A phenylalanine on one of the helices of General stress protein CsbD, from Betaproteobacteria, offers a flat, greasy surface to a binder. Here that binder is a nanobody (VHH), and the target sequence may represent just one domain.

Target: MTWDTIQGNWPHLTGQAKFRWDMLSGADLRSVAGDRGELSARIQERYGVSPEEAHAQVQNWEDSAHSSWLY

Starting nanobody: QVQLVESGGGSVQAGGSLRLSCAASGNTSNVFVFGWFRQAPGKEREGVAALLTPSGSTYYADSVKGRFTVSLDNAKNTVYLQMNSLKPEDTALYYCAALALDSSDYEDLYDIESYWGQGTQVTVSA

This is the structural model for those sequences.
């Protein structure tokens, strides 16, 4: 999936995001609102990782994203 | 409320297999994800496998893909994790988790309740 598709379906991807980053709350996921930069920032905040590490995690998640993830 | 009870953990030699069970009880009608997580000593808890109940779709961490299988028995409300070709790095405390939306209301897909079991230990010897 491209990021445009991820953002457009964001509420329906909360389970997959929560599974990948279980420290992100529902409120965190709402504030992200499918914005890639906001997701990276929230990961940095909750996990205490560098911007480079957060971007790598987000990129890996995007590369794994598939339409079968939607519910 | 959802209650989760794991079982099936134990010690096994590398290359062996184990099947974990997670019995779910309570109001499971709004559960949309059943997942397995694990936490090794000194490491953060990580997602291992997930099953989306509406579609039946599954997801696996890269480290377990092809070796682990998650499944659901709807009649028993029991989630299984079949773990094959176990490696010492699979040693961890394994948790069952359920993600549910607020009951009877699909208008807020962010109102996620998380339910966790107590964990079951898996130890894989070299």
């Amino acid at each position: 999936m491209t990021w445009d598709t991820i953002q457009g379906n964001w509420p329906h991807l909360t389970g997959q995001a929560k599974f990948r980053w279980d420290m992100l709350s529902g409120a965190d996921l709402r504030s992200v609102a499918g914005d890639r930069g906001e997701l990276s920032a929230r990961i940095q905040e909750r996990y205490g990782v560098s911007p480079e590490e957060a971007h790598a995690q987000v990129q890996n998640w995007e590369d794994s994203a598939h339409s079968s993830w939607l519910y | 409320q959802v209650q989760l009870v794991e079982s099936g953990g134990g010690s096994v030699q590398a290359g062996g297999s184990l099947r974990l069970s997670c019995a779910a009880s309570g109001n499971t009608s709004n559960v949309f994800v059943f997942g397995w997580f694990r936490q090794a000593p000194g490491k953060e808890r990580e997602g291992v496998a997930a099953l989306l109940t509406p579609s039946g779709s599954t997801y696996y961490a890269d480290s377990v893909k092809g070796r682990f299988t998650v499944s659901l028995d709807n009649a028993k409300n029991t989630v299984y994790l079949q773990m094959n070709s176990l490696k010492p790095e699979d040693t961890a405390l394994y948790y069952c988790a359920a993600l549910a939306l607020d009951s009877s209301d699909y208008e807020d897909l962010y109102d996620i309740e998380s339910y966790w079991g107590q964990g079951t230990q898996v130890t894989v010897s070299a």

All structures and outcomes here are computed, and none is measured. Numbering runs sequentially along each chain and follows no antibody scheme.

That phenylalanine, target F19, starts against binder F37, A50 and Y59. The nanobody's CDR2 loop lies near target S68, W69 and Y71, while CDR3 reaches target P11, T14 and R30. Each round mutates the template, the best binder so far.

## Round 1

In CDR2, S55 grazes target S68. In CDR3, Y110 packs against target W10, P11, T14, L29 and R30. Is S55N + Y110S predicted to engage the target more strongly?

Result: No, less strongly. No reliable pose emerges. Serine probably cannot fill the tyrosine's space, though S55N may contribute.

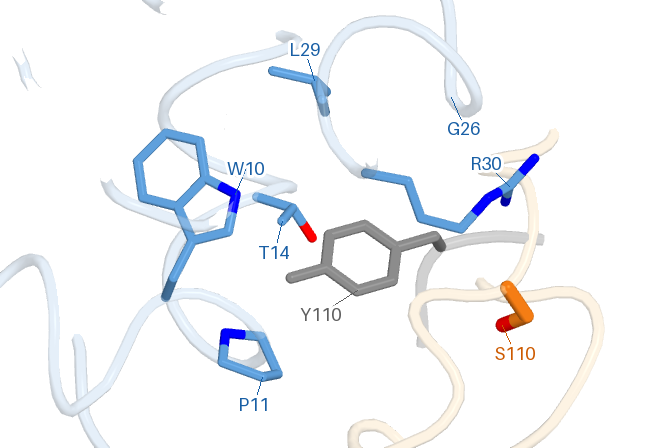
Y110S beside target W10, P11, T14, L29 and R30, with the old side chain gray, the new one orange and the target blue. Here and below, any dashes link polar atoms that lie close in one sampled model; the description keeps to bonds found in a majority of the models.

## Round 2

E113, in CDR3, has no steady partner on the target. Does E113W gain or lose predicted affinity?

Result: It loses affinity in the model. The complex cannot be placed with confidence, and no lost contact explains why.

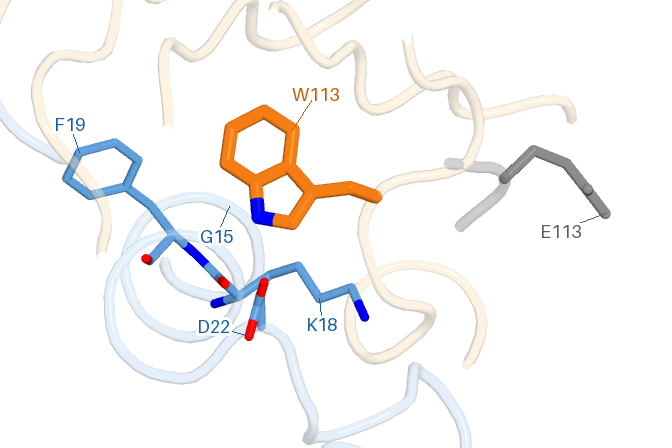
E113W laid onto the earlier design's pose, near target G15, K18, F19 and D22.

## Round 3

F32, in CDR1, rests on target G15 and Y71, and Y110 lies against the target's P11 patch. Would F32H + Y110W make a better predicted binder?

Result: Probably not; it looks worse. The pose is uncertain. Both replacements are aromatic, so ring shape or polarity may matter at one or both sites.

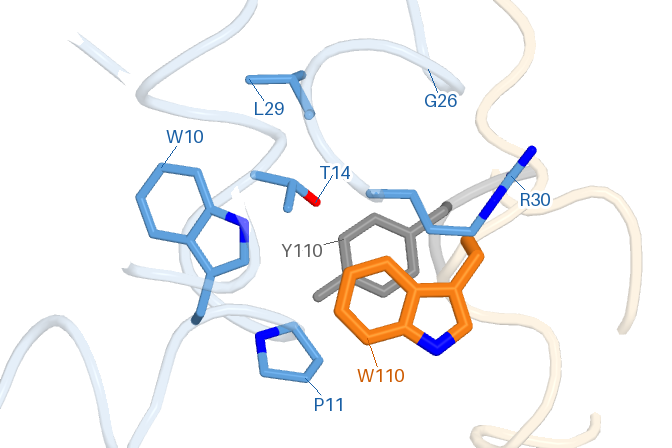
Y110W beside target W10, P11, T14, L29 and R30.

## Round 4

S57, in CDR2, touches target S68 and hydrogen-bonds to its backbone. S104, in CDR3, has no regular contact. What is the predicted effect of S57Y + S104Y?

Result: Essentially none, so the template stays. Y57 packs against target H66, S68 and W69, and Y104 hydrogen-bonds to target Y71. Losing the serine's hydrogen bond and binder D108's salt bridge to target R30 may offset these gains.

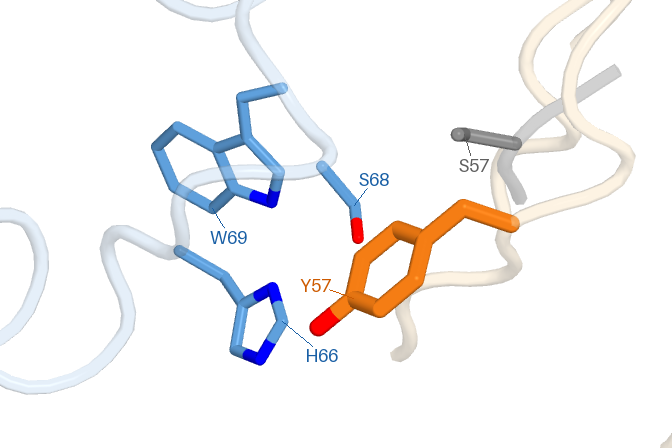
S57Y beside target H66, S68 and W69.

## Round 5

Y59, in CDR2, lies against target F19 and W69, while S114, in CDR3, brushes target K18. Is Y59D + S114T expected to bind more strongly?

Result: No, about as strongly, and neither mutation is kept. D59 touches target W69 but leaves F19, and T114 still only brushes K18. New hydrogen bonds from binder S55 and S57 to target S68 may compensate for the missing ring.

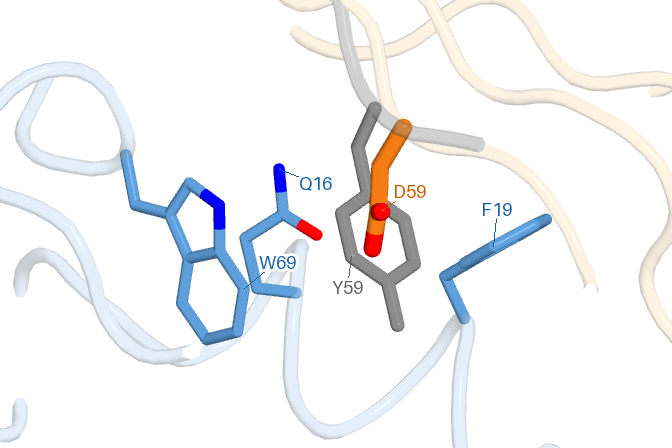
Y59D beside target Q16, F19 and W69.

## Round 6

S55 skims target S68, and Y110 covers the patch around target P11 and R30. Does predicted affinity rise or fall with S55R + Y110N?

Result: It falls, and no dependable pose is found. A small, polar asparagine probably replaces the ring poorly, although the arginine could share the blame.

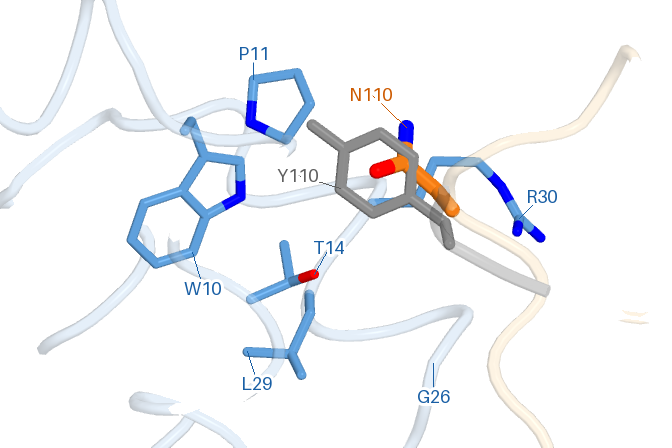
Y110N beside target W10, P11, T14, L29 and R30.

## Round 7

P54, in CDR2, sits against target Y71, and S57 bonds to the backbone of target S68. Would P54R + S57Y improve the modelled binder?

Result: Probably, yes, and this becomes the template. R54 keeps the Y71 contact, while Y57 packs against target S68 and W69. Arginine and tyrosine both offer flat surfaces that suit aromatic neighbors, but neither is tested alone.

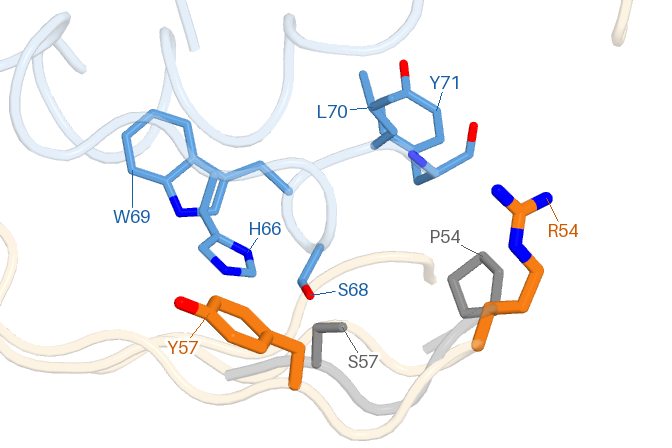
P54R + S57Y beside target H66, S68, W69, L70 and Y71.

## Round 8

F32 touches target G15 and Y71. L109, in CDR3, packs against target P11 and H12 and hydrogen-bonds to T14 through its backbone. What does F32N + L109V do to predicted binding?

Result: It impairs it, leaving the pose unresolved. Both mutations remove nonpolar surface, so either could be responsible.

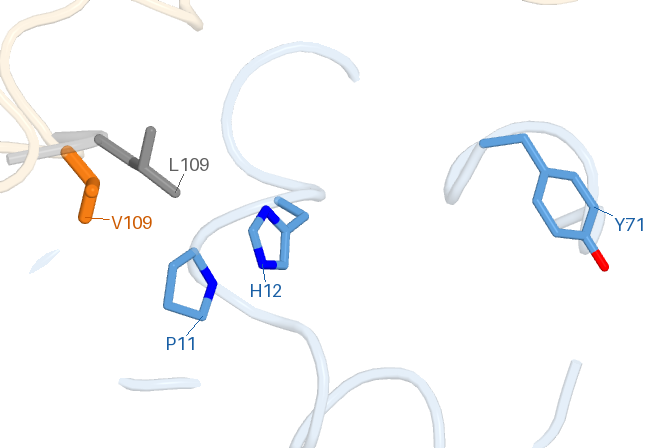
L109V beside target P11, H12 and Y71.

## Round 9

L109 leans on target P11 and H12. Is L109G alone predicted to strengthen engagement?

Result: No, it weakens it. No convincing pose remains. Glycine removes the side chain and loosens the backbone, suggesting that this template relies on the leucine's packing or restraint.

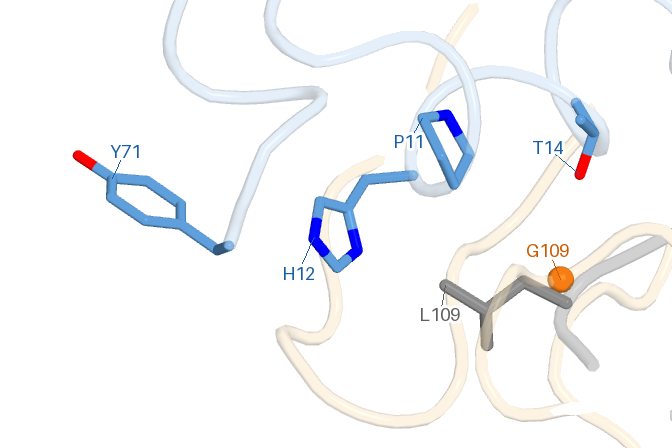
L109G beside target P11, H12, T14 and Y71.

## Round 10

F32 meets target G15 and Y71, and L109 meets target P11 and H12. Does F32W + L109I gain or lose computed affinity?

Result: It loses affinity, with no trustworthy pose. Both sites stay hydrophobic, so the larger ring or the altered branching may fit badly.

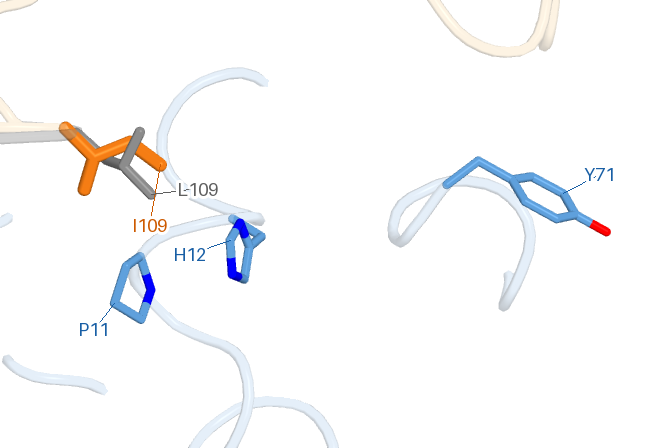
L109I beside target P11, H12 and Y71.

## Round 11

In CDR2, L52 contacts target W69, and Y57 contacts target S68 and W69. Would L52Y + Y57N be expected to make a better binder?

Result: Probably not; it looks unchanged, and the template stays. Y52 reaches target G15, Q16 and Y71, while Y52 and N57 hydrogen-bond to the target backbone at Q16 and S68, respectively. Binder F32 leaves target G15 and binder Y59 leaves target F19, so the exchange may simply balance.

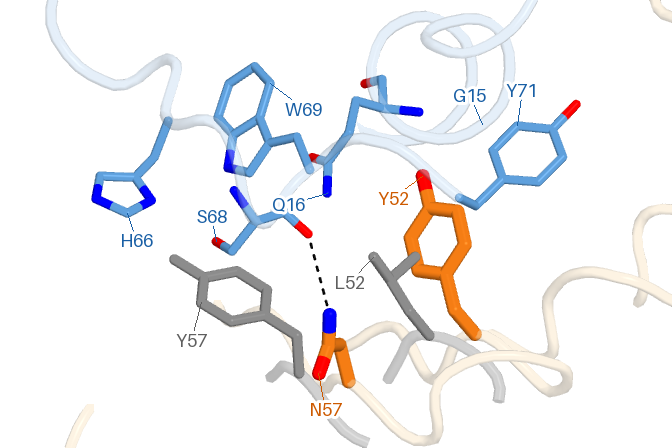
L52Y + Y57N beside target G15, Q16, H66, S68, W69 and Y71.

## Round 12

Y59 rests on target F19, and L109 on target P11 and H12. How does Y59F + L109G affect modelled binding?

Result: It impairs it, and the placement is unreliable. L109G alone already does this, so little can be inferred about Y59's hydroxyl.

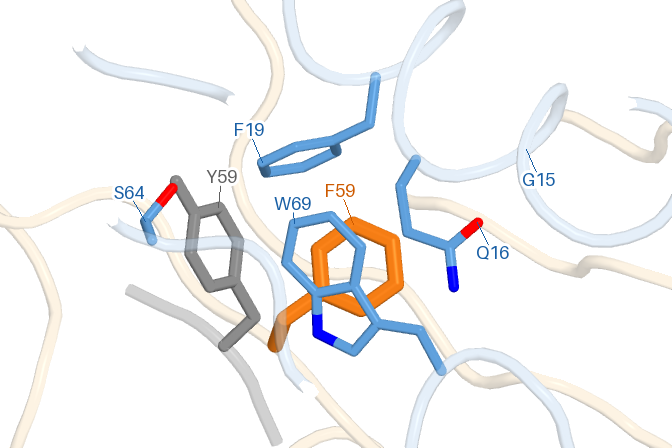
Y59F beside target G15, Q16, F19, S64 and W69.

## Round 13

R54 packs against target Y71, which L101 in CDR3 only grazes. Is R54S + L101G predicted to hold the target more tightly?

Result: No, less tightly. The model settles on no clear pose. Shortening both side chains may leave target Y71 poorly covered.

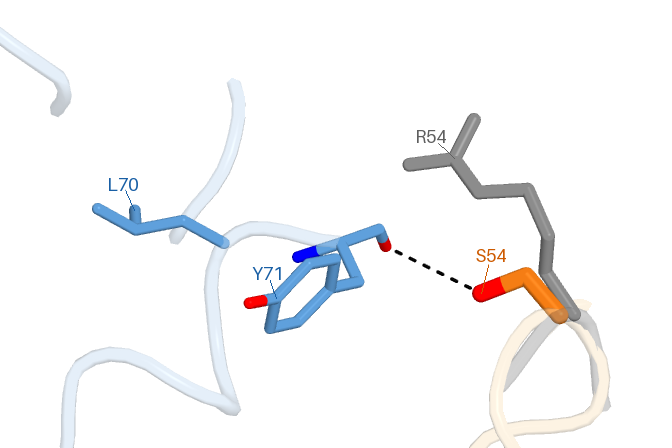
R54S beside target L70 and Y71.

## Round 14

E113 still lacks a steady target contact in the template carrying R54 and Y57. Does E113W gain or lose predicted affinity here?

Result: It gains a great deal and becomes the template. The pose shifts, and W113 packs against target G15, K18 and F19 while hydrogen-bonding to G15's backbone. Glycine's lack of a side chain lets a broad ring lie close to a helix. In the framework, binder E44 now touches target M23, and binder G47 forms a backbone hydrogen bond with target F19. Binder D108 loses its salt bridge to target R30.

The same mutation loses in round 2. Only P54R + S57Y separates the two templates, so that pair may support the pose in which the tryptophan fits.

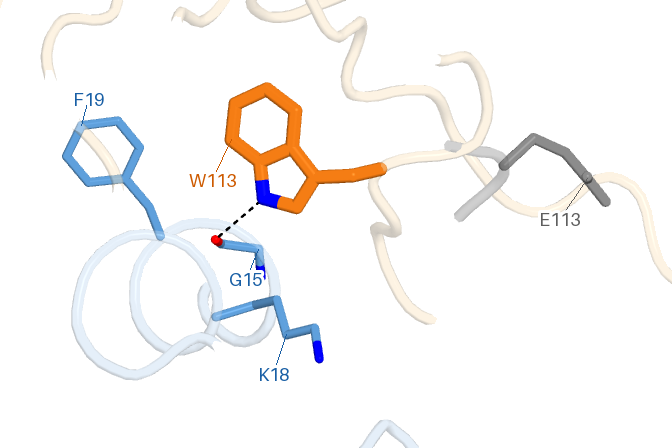
E113W beside target G15, K18 and F19, with the old binder laid onto the new pose.

## Round 15

Y57 now lies against target H66, S68 and W69, and Y110 against target P11, T14 and R30. Would Y57H + Y110D improve predicted binding?

Result: Probably not; it looks worse. The pose moves, H57 loses target W69, and D110 makes only a backbone hydrogen bond to target K18. Binder D111 loses its hold on target P11, H12 and T14, suggesting that Y110 helps position its neighbor.

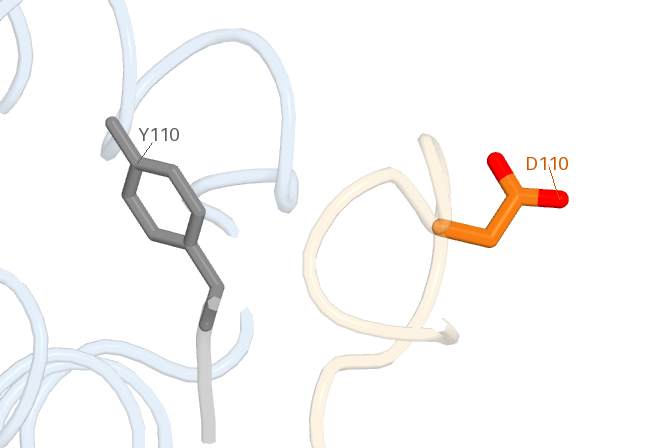
Y110D with the old binder laid onto the new pose, where no target residue is close enough to be drawn.

## Round 16

Y57 covers target H66, S68 and W69, while Y110 covers target P11, T14 and R30. What is the computed effect of Y57I + Y110R on binding?

Result: It impairs it severely. In a shifted pose, I57 merely skims target H66 and S68, and R110 skims target K18 and G26. Binder Y59 also leaves target F19. Losing both rings probably unseats the loops, and arginine may be unwelcome near target R30.

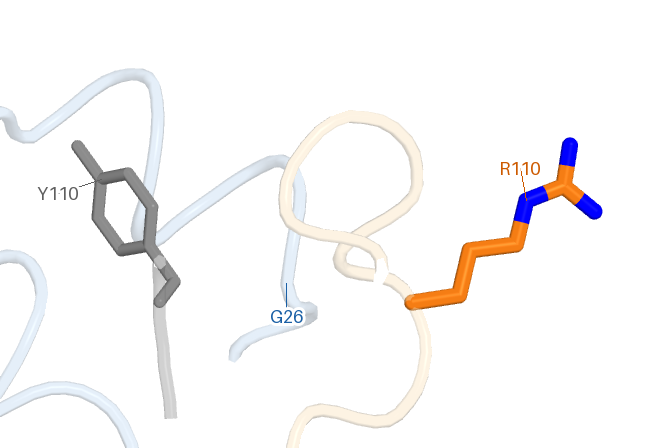
Y110R near target G26, with the old binder laid onto the new pose.

## Round 17

Y57 packs against target H66, S68 and W69, whereas S104 has no lasting contact. Is Y57A + S104D expected to engage more strongly?

Result: No, far less strongly. A57 just brushes target S68, and D104 finds no steady partner. The lost ring is the likelier cause, though the added charge is not tested separately.

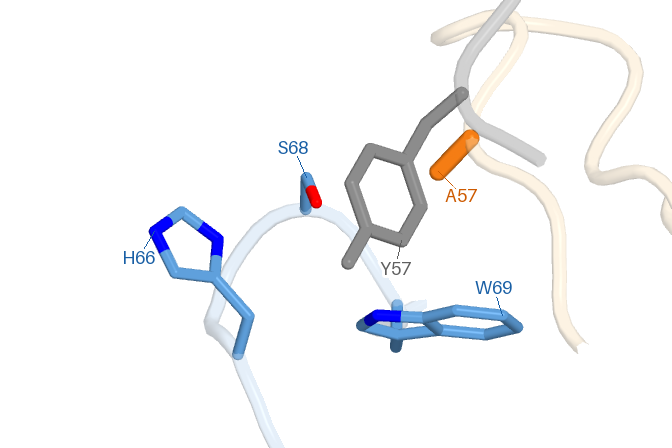
Y57A beside target H66, S68 and W69.

## Round 18

L109 now only grazes target P11. D111, also in CDR3, touches target H12 and uses its backbone to hydrogen-bond to target P11 and T14. Does L109G + D111G gain or lose predicted affinity?

Result: It gains affinity and becomes the template. G111 keeps those bonds and adds one to target G15's backbone, while G109 lightly touches target P11 and H12. Binder F32 gains target W69, and binder L101 packs against target Y71.

Glycine may let the loop approach the helix more closely. Unlike in round 9, the leucine has little packing to lose, although neither mutation can be credited separately.

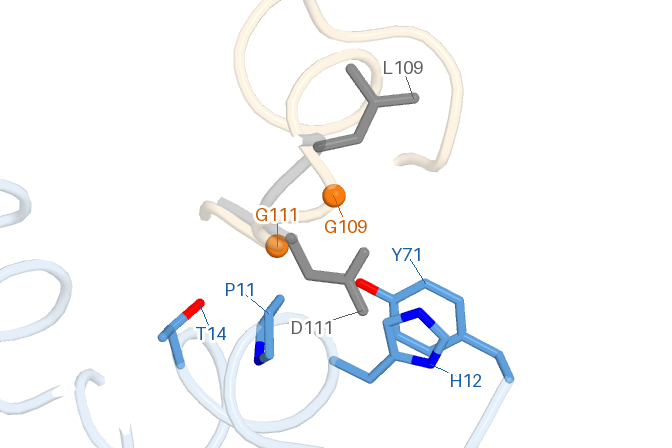
L109G + D111G beside target P11, H12, T14 and Y71.

## What the target wants

The best design carries P54R + S57Y + L109G + D111G + E113W. It is predicted to bind far better than the starting nanobody, with a confidently modelled interface.

Final nanobody: QVQLVESGGGSVQAGGSLRLSCAASGNTSNVFVFGWFRQAPGKEREGVAALLTRSGYTYYADSVKGRFTVSLDNAKNTVYLQMNSLKPEDTALYYCAALALDSSDYEDGYGIWSYWGQGTQVTVSA

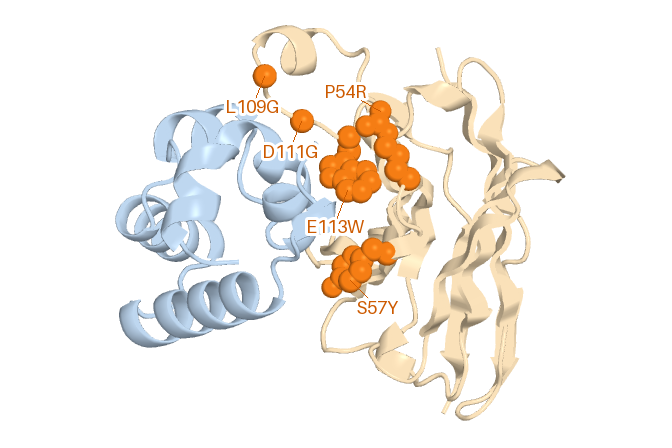
The whole final complex, with the target pale blue, the binder pale orange and side chains that differ from the start shown as orange spheres.

The predictions favor aromatic and nonpolar cover for target F19, supplied by binder F37, A50, Y59 and W113. The tryptophan also lies over target G15 and K18, but helps only with P54R + S57Y present. Tyrosine is favored at binder position 57, against target H66 and W69, and at 110, against target P11, T14 and R30. Binder F32 adds a ring against target W69 and Y71.

In the final pose, the predictions also favor the glycine pair at binder 109 and 111, with G111's backbone bonding to the target helix. Complementary charges complete the interface: binder R45 pairs with target D22, and binder D105 and D108 with target R30.

The predictions discourage replacing binder Y110 or F32, or shrinking Y57 once W113 is present, although all that evidence comes from paired mutations. They also discourage trimming L109 while it still packs against target P11 and H12. A side chain's value here depends on the pose that the rest of the binder supports.